Side-chain changes in a nanobody against a DUF503 protein

The target is a bacterial DUF503 domain-containing protein, or possibly one domain of it: MQISICKINARIYASHSLKEKRRVISSIKDKVSSKYKVSIAEVGFLDSPQLTEIGISIVSNRSKHSESVIDKVLEYIEGNFPSIEVIEIDRETIGGF

The starting nanobody, numbered sequentially along its chain: EVQLQASGGGFVQPGGSLRLSCAASGYTSKPYYMGWFRQAPGKEREFVSAISWVVGDKTYYADSVKGRFTISRDNSKNTVYLQMNSLRAEDTATYYCAPVSVRTGTPLYEDPRYWGQGTQVTVSS

Backbone model:
Amino acid sequence: MQISICKINARIYASHSLKEKRRVISSIKDKVSSKYKVSIAEVGFLDSPQLTEIGISIVSNRSKHSESVIDKVLEYIEGNFPSIEVIEIDRETIGGF
Amino acid sequence: EVQLQASGGGFVQPGGSLRLSCAASGYTSKPYYMGWFRQAPGKEREFVSAISWVVGDKTYYADSVKGRFTISRDNSKNTVYLQMNSLRAEDTATYYCAPVSVRTGTPLYEDPRYWGQGTQVTVSS
């Protein structure tokens, strides 16, 4: 069993309130879950009006598959949400379960 | 702490070529884009080029270097390269590598904490 995890450090450009940020984050979560079979949640900077950390995980029996899905989700977020600035990525695939 | 080491500068005649390297180490998180900036004496630093570091193959170039410079990466070596061809006197500067932010296809640059030491490129006859 392989588990790929990814943490995205990002900024929501031109957000001036928590409400504005949370609306963008909800849209990202809904559209990503609708298109990809991954778990996704905001995992940091919950009280910041501009900063966010988004966590993603996927389980698979092949690490190449789960890593490829993470790559596709990253490309999707960057290309389809003009207000997000993706800054840094921390990712890992864990096996041996 | 992130460490960025730019190298490969030198003296070259107009029309010549150089390849710059930027080795990156010390990451706990990987910057999503990496890029090159330059600063000539008495001028502000300016954006040169950027490449997606983590996923994809997107590249960006300043208009002044399009068609002459090529950015690339080797993830197995944690290194970004800048191939500079058809060099001109106006390309004379100290070249720096740094993380780059990109939003809606427009490179955004700042944050001197990641600049490290640059490498000098001098184009002169």

All structures and binding effects described here are computed predictions, not measurements.

The first mutant, Val102Ile + Leu108Val in CDR3, is predicted to be beneficial. Val102 only grazes the target's Glu85, and the larger isoleucine also brushes Glu78 and Ile84. Neither side chain at 108 makes lasting contact. The binder's Arg103 gains a salt bridge to target Glu85, though it also comes near the like-charged Arg11. That bridge may explain the gain, but neither change can be credited alone. This mutant becomes the parent, the best design so far, on which further changes are made.

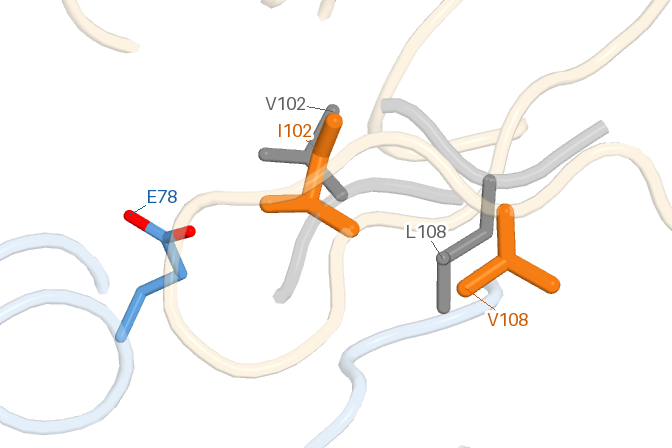
Val102Ile + Leu108Val near target Glu78, with old side chains in gray, new ones in orange and target residues in blue. Only one of the repeated predictions is pictured each time, with dashes for its possible hydrogen bonds; only those that persist from model to model count as bonds in the text.

Ile102Tyr + Arg103Tyr is strongly disfavored by the calculation. In the parent, Arg103 lies against the target's Tyr13 and pairs with Glu85, while Ile102 touches the target only lightly. The mutant has no reliable binding mode, so its contacts are unknown. Tyrosine cannot replace the charge pair, and two adjacent rings may crowd the loop. The parent stays.

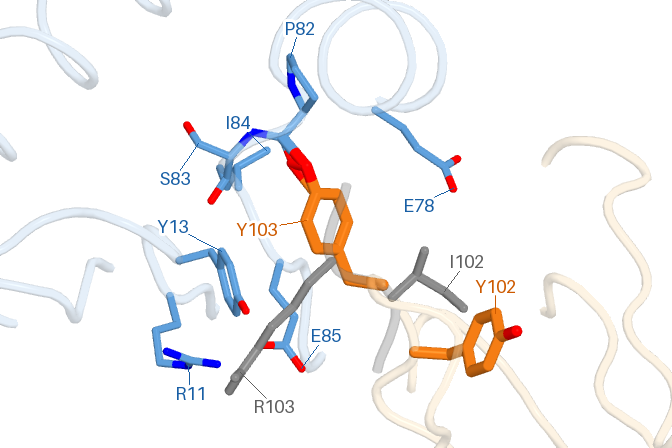
Ile102Tyr + Arg103Tyr with target Arg11, Tyr13, Glu78 and Glu85.

For Gly56Lys + Ile102Asn, the predicted effect is strongly negative. The backbone of Gly56, in CDR2, hydrogen-bonds to Glu75 on a target helix. A lysine might seem suited to that acid, but the model cannot place the mutant with confidence. The loop may need glycine's backbone freedom, or position 102 may need a nonpolar side chain. Both changes are dropped.

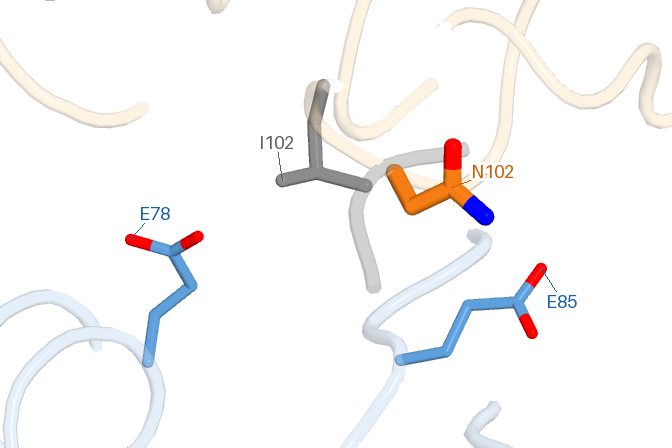
Ile102Asn, laid onto the parent's pose, near target Glu78 and Glu85.

Ser29Tyr + Glu110Leu is computed to be highly unfavorable and is set aside. Ser29, in CDR1, rests against the target's Glu88, and Glu110, in CDR3, just reaches Arg11. No trustworthy complex emerges for the mutant. Either a bulky ring against the target strand or the loss of an acid near the arginine could be responsible.

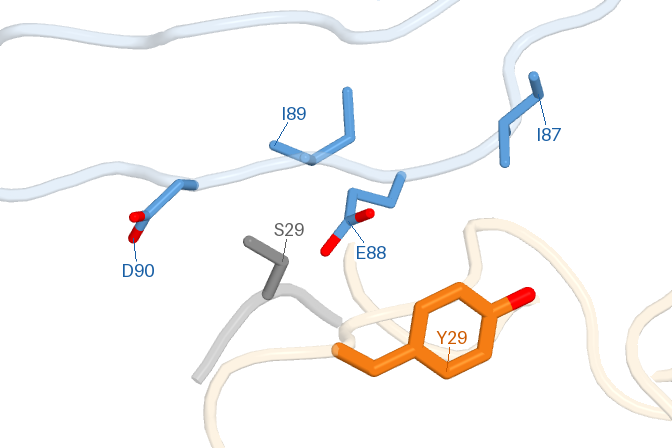
Ser29Tyr beside target residues Ile87 to Asp90.

Thr28Leu + Val55Ile is predicted to be severely damaging. Thr28, in CDR1, only skims the target's Asp90, whereas Val55, in CDR2, sits against Asp71, Leu74 and Glu75 of the helix. With the mutant's placement uncertain, one can only guess that the helix leaves no room for an extra carbon, or that CDR1 needs its threonine. The parent is unchanged.

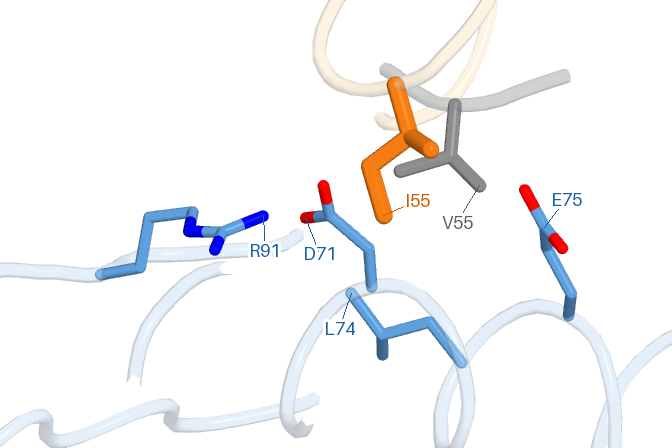
Val55Ile with target Asp71, Leu74, Glu75 and Arg91.

The calculation heavily disfavors Tyr32Leu + Val55Gly, which is discarded. Tyr32, in CDR1, lies against the target's helical Glu78 and strand residues Val86 and Ile89, and its backbone hydrogen-bonds to that of Ile87. Leucine offers less surface than the ring, and glycine removes the side chain that meets the helix. No dependable pose remains, plausibly because neighboring pieces of packing go together.

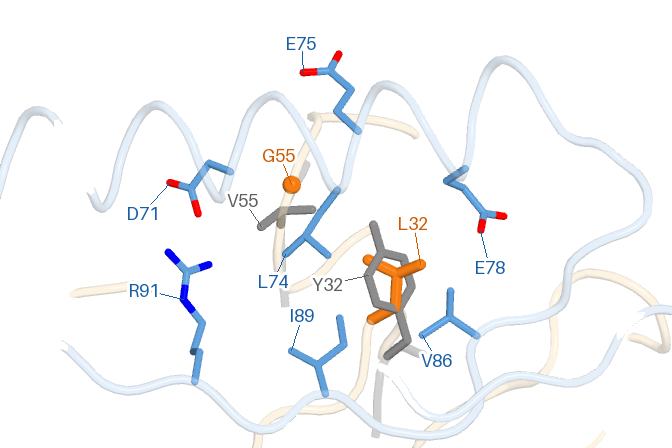
Tyr32Leu + Val55Gly with target Asp71, Leu74, Glu75, Glu78, Val86 and Ile89.

Arg103Trp is predicted to be very deleterious. Tryptophan could in principle stack on the target's Tyr13, but the mutant does not settle into a credible complex. As this is a single change, the loss belongs to position 103, where a rigid, uncharged ring probably cannot substitute for a flexible cation that reaches target Glu85. Arginine stays.

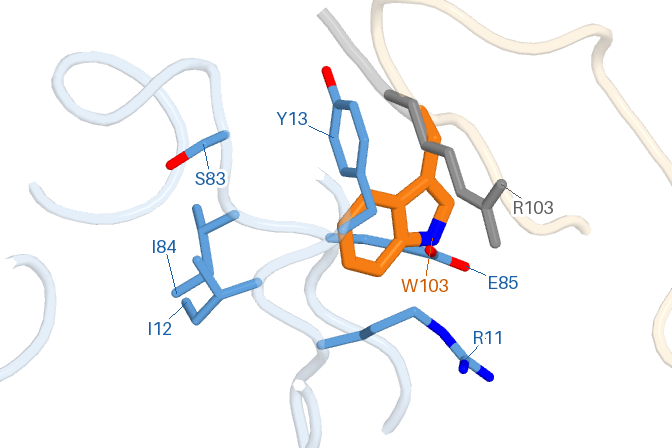
Arg103Trp, laid onto the parent's pose, with target Arg11, Tyr13 and Glu85.

Tyr32Lys has a large negative predicted effect. Although the target's Glu75 and Glu78 are nearby, the model finds no convincing way to dock the mutant. The tyrosine ring covers target Val86 and Ile89, and a thin, charged chain is likely a poor match for that nonpolar surface. The change is not kept.

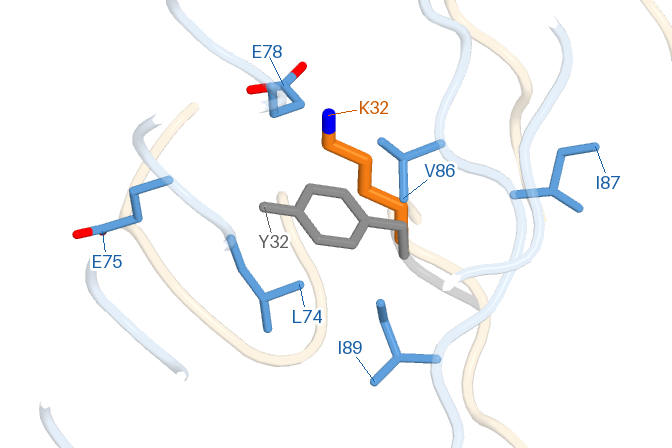
Tyr32Lys, laid onto the parent's pose, with target Glu75, Glu78, Val86 and Ile89.

Tyr32Ile + Thr104Met is computed to be very unfavorable. Besides losing the ring at 32, it replaces Thr104 in CDR3, which touches the target's Tyr13 and hydrogen-bonds to it through both side chain and backbone. The mutant's contacts cannot be read reliably. The result fits a need for more than hydrophobicity at 32, though methionine may contribute. Neither change goes forward.

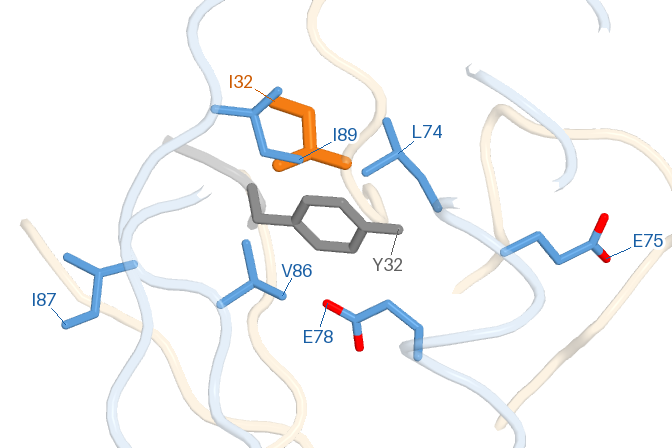
Tyr32Ile with target Leu74, Glu78, Val86, Ile87 and Ile89.

Arg103Asp is disfavored by the calculation, though less severely than tryptophan. Aspartate still lies against the target's Tyr13, but the salt bridge to Glu85 is gone. The binder's Ser101 loses its packing on Glu85 and hydrogen-bonds to Tyr13, and its Tyr109 gains a hydrogen bond to target Glu88. These bonds, and the removal of a positive charge near target Arg11, apparently do not make up for the bridge. The parent stands.

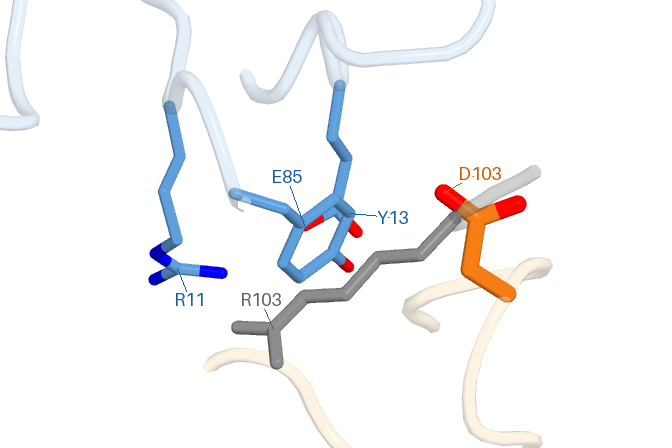
Arg103Asp with target Arg11, Tyr13 and Glu85.

Tyr32Lys + Ile102Asp is predicted to be highly damaging and is rejected. It removes the ring from the target's Val86 and Ile89 and puts an acid at a position close to Glu78 and Glu85. The binding mode is unresolved. Repulsion is conceivable, but Tyr32Lys alone already has a large effect, so little is learned about 102.

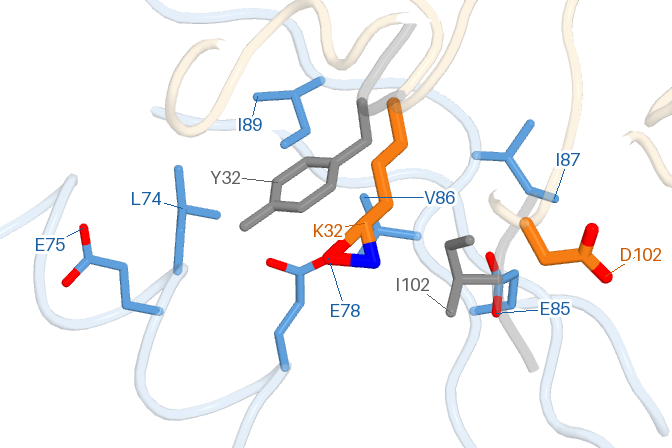
Tyr32Lys + Ile102Asp with target Glu78, Glu85, Val86 and Ile89.

With Pro31Gly + Tyr32Arg, the predicted effect is strongly negative. Pro31 makes only glancing contact with the target's Ile87 and Glu88, but it may stiffen CDR1 where the loop's backbone pairs with the target strand. Glycine would relax that restraint, and arginine, like lysine, replaces the ring with a charged chain. No pose can be trusted, and the parent is retained.

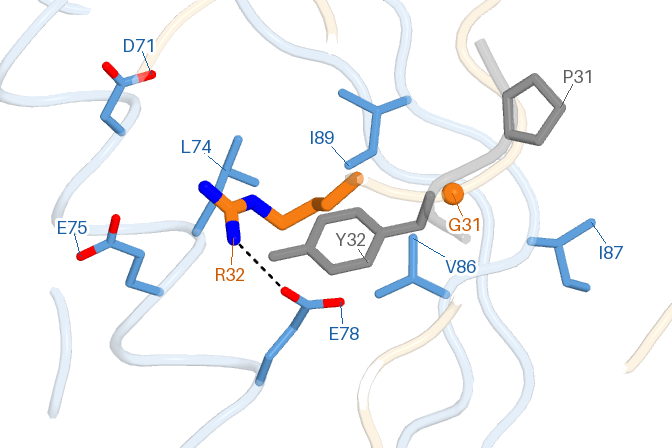
Pro31Gly + Tyr32Arg with target Glu75, Glu78, Val86, Ile87 and Ile89.

Thr104Leu is predicted to be advantageous. Leucine gives up threonine's hydrogen bonds to the target's Tyr13 but stays packed against it, and in CDR1 Ser29 gains hydrogen bonds to target Glu88 and Asp90. A nonpolar side chain may suit the aromatic ring better, or the benefit may come from a small shift of the whole binder. This mutant is the new parent.

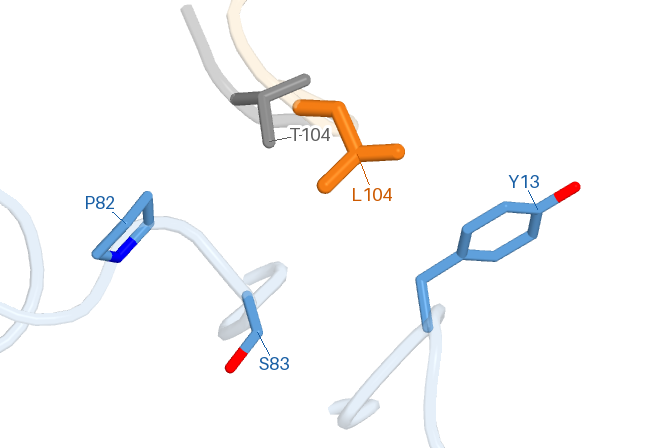
Thr104Leu with target Tyr13, Pro82 and Ser83.

Ser29Ala + Arg103Gly is computed to be unfavorable. Alanine still rests on the target's Glu88 but has no hydroxyl to bond with it or with Asp90. Glycine loses the salt bridge and keeps only faint contact with target Tyr13 and Glu85. The binder's Tyr32 picks up a hydrogen bond to target Glu78, apparently too little compensation. Either change could carry the cost, and both are dropped.

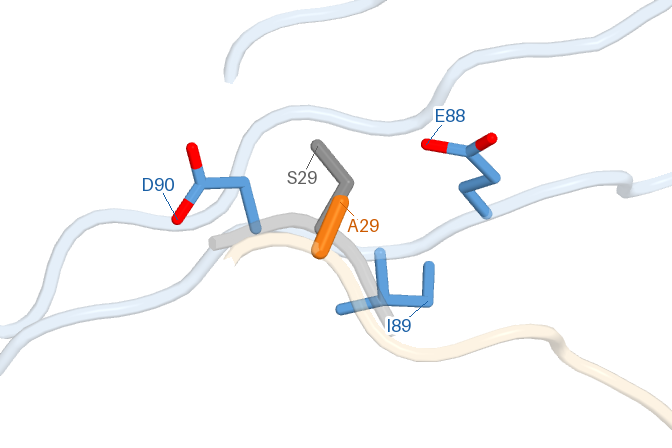
Ser29Ala with target Glu88, Ile89 and Asp90.

The calculation favors Ser52Asn + Glu110Asp. In CDR2, Ser52 has no persistent contact, while asparagine just reaches the target's Glu78. Where Glu110 only grazed target Arg11, the shorter aspartate forms a salt bridge with it, despite lying near the like-charged Glu85. The binder's Tyr32 gains a hydrogen bond to target Glu78, and Ser29 loses its bond to Glu88. The new bridge is a plausible cause, but the changes are not separated. Both enter the parent.

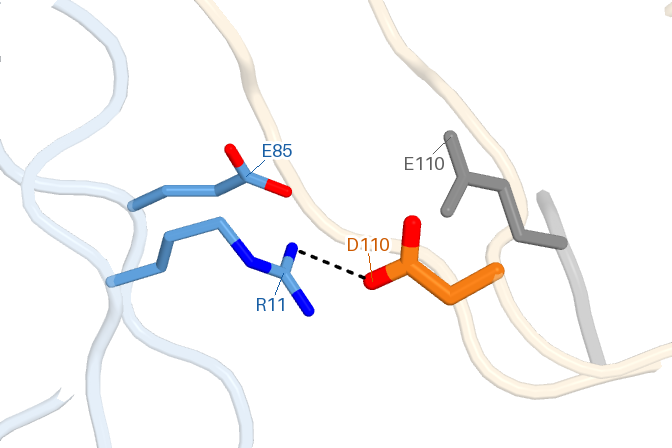
Glu110Asp with target Arg11 and Glu85.

Val54Leu + Val108His is predicted to be strongly deleterious. Leucine at 54, in CDR2, lies against the target's Ile89 just as valine does. Histidine at 108 loses valine's faint contact with target Glu85, and the binder's Leu104 gains packing on target Pro82. These small differences do not explain so large a drop. The parent stays.

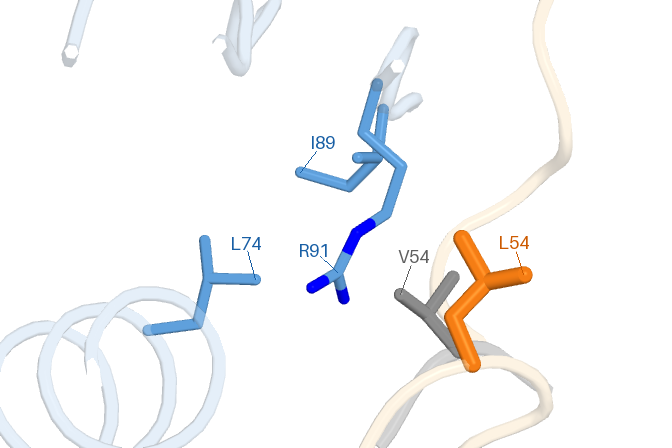
Val54Leu with target Leu74, Ile89 and Arg91.

Pro31Tyr has a negative predicted effect. Tyrosine makes fuller contact with the target's Glu88 than proline does, but the binder's Ser29 loses its packing there, and the bridge from Asp110 to target Arg11 disappears. The ring, or the loss of proline's rigidity, may shift how the binder sits. Proline is kept.

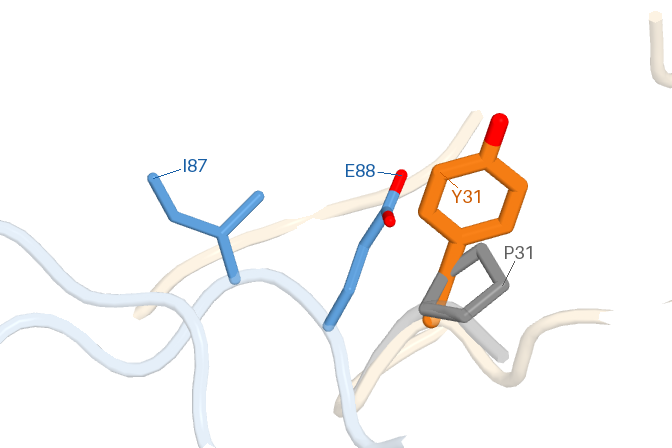
Pro31Tyr with target Ile87 and Glu88.

Ser101Arg, in CDR3, is predicted to be neutral. Serine touches and hydrogen-bonds to the target's Glu85. Arginine forms a salt bridge with it and lies against Ile87, and the binder's Leu104 gains packing on target Pro82. However, the new charge is close to target Arg11, which loses its bridge to the binder's Asp110. Gains and losses seem to cancel, and the parent keeps serine.

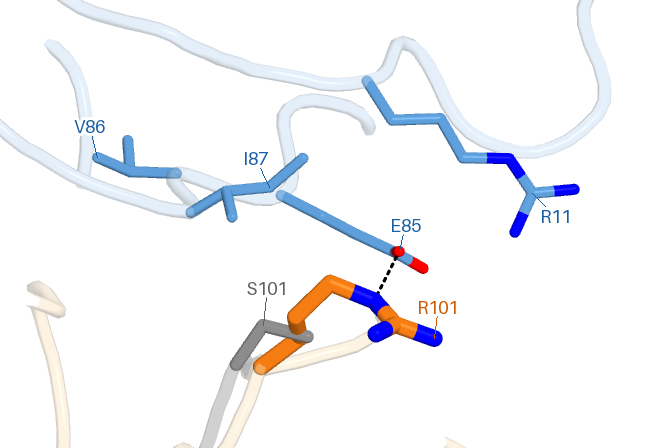
Ser101Arg with target Arg11, Glu85, Val86 and Ile87.

Asp110Phe is disfavored by the calculation and is not adopted. Aspartate pairs with the target's Arg11, whereas phenylalanine makes no consistent contact with the target. The salt bridge thus appears to be worth more than any repulsion from target Glu85.

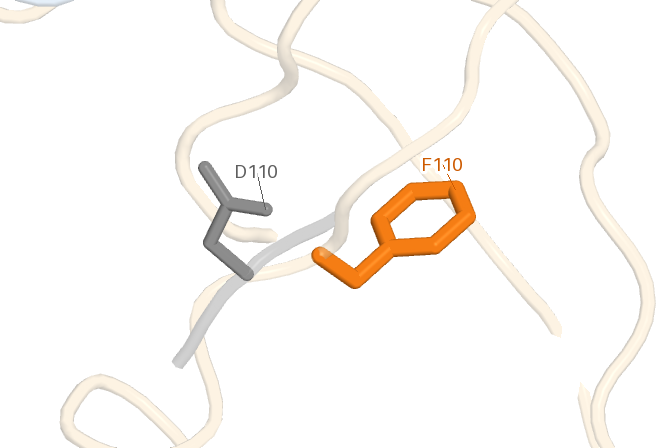
Asp110Phe, with the parent laid onto the mutant's pose and no target residue close enough to draw.

The best design overall carries Ser52Asn + Val102Ile + Thr104Leu + Leu108Val + Glu110Asp. The calculation favors it by a wide margin over the start, although its modelled interface is only moderately confident.

Its sequence is: EVQLQASGGGFVQPGGSLRLSCAASGYTSKPYYMGWFRQAPGKEREFVSAINWVVGDKTYYADSVKGRFTISRDNSKNTVYLQMNSLRAEDTATYYCAPVSIRLGTPVYDDPRYWGQGTQVTVSS

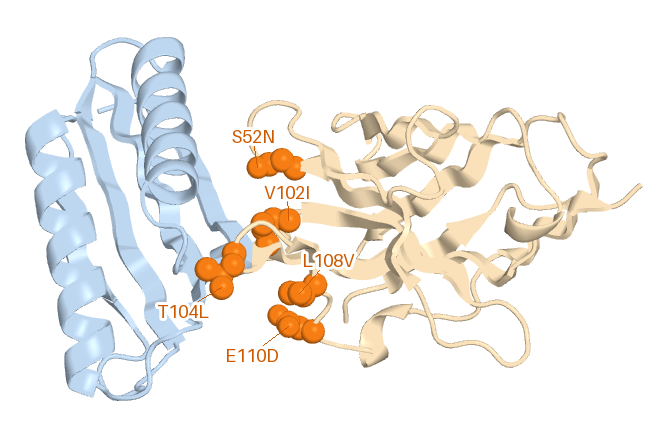
The whole final complex, with the target in pale blue, the binder in pale orange and the side chains that differ from the start as orange spheres.

The predictions favor a binder that pairs with the target's strand and covers the adjoining helix. The backbones of binder Lys30 and Tyr32 hydrogen-bond to target Ile89 and Ile87. Position 32 appears to need its tyrosine, which covers target Val86 and Ile89 and, like the binder's Tyr33, hydrogen-bonds to Glu78. Every mutant with an aliphatic or basic residue there is strongly disfavored, though only lysine is tested alone. Around it, the calculation favors keeping a small polar residue at 29, proline at 31, valines at 54 and 55 against target Ile89 and the helix, and glycine at 56. Except for proline, that evidence comes from paired changes.

In CDR3, the predictions favor complementary charges, with arginine at 103 for target Glu85 and aspartate at 110 for target Arg11. Leucine at 104 is preferred to threonine against target Tyr13. Position 101 accepts serine or arginine toward target Glu85, and isoleucine at 102 and valine at 108 are supported only as a pair. The changes to avoid are an acid or a large ring at 103, new aromatic bulk at 31 or 110, and trading the ring at 32 for a positive charge merely because target acids lie nearby.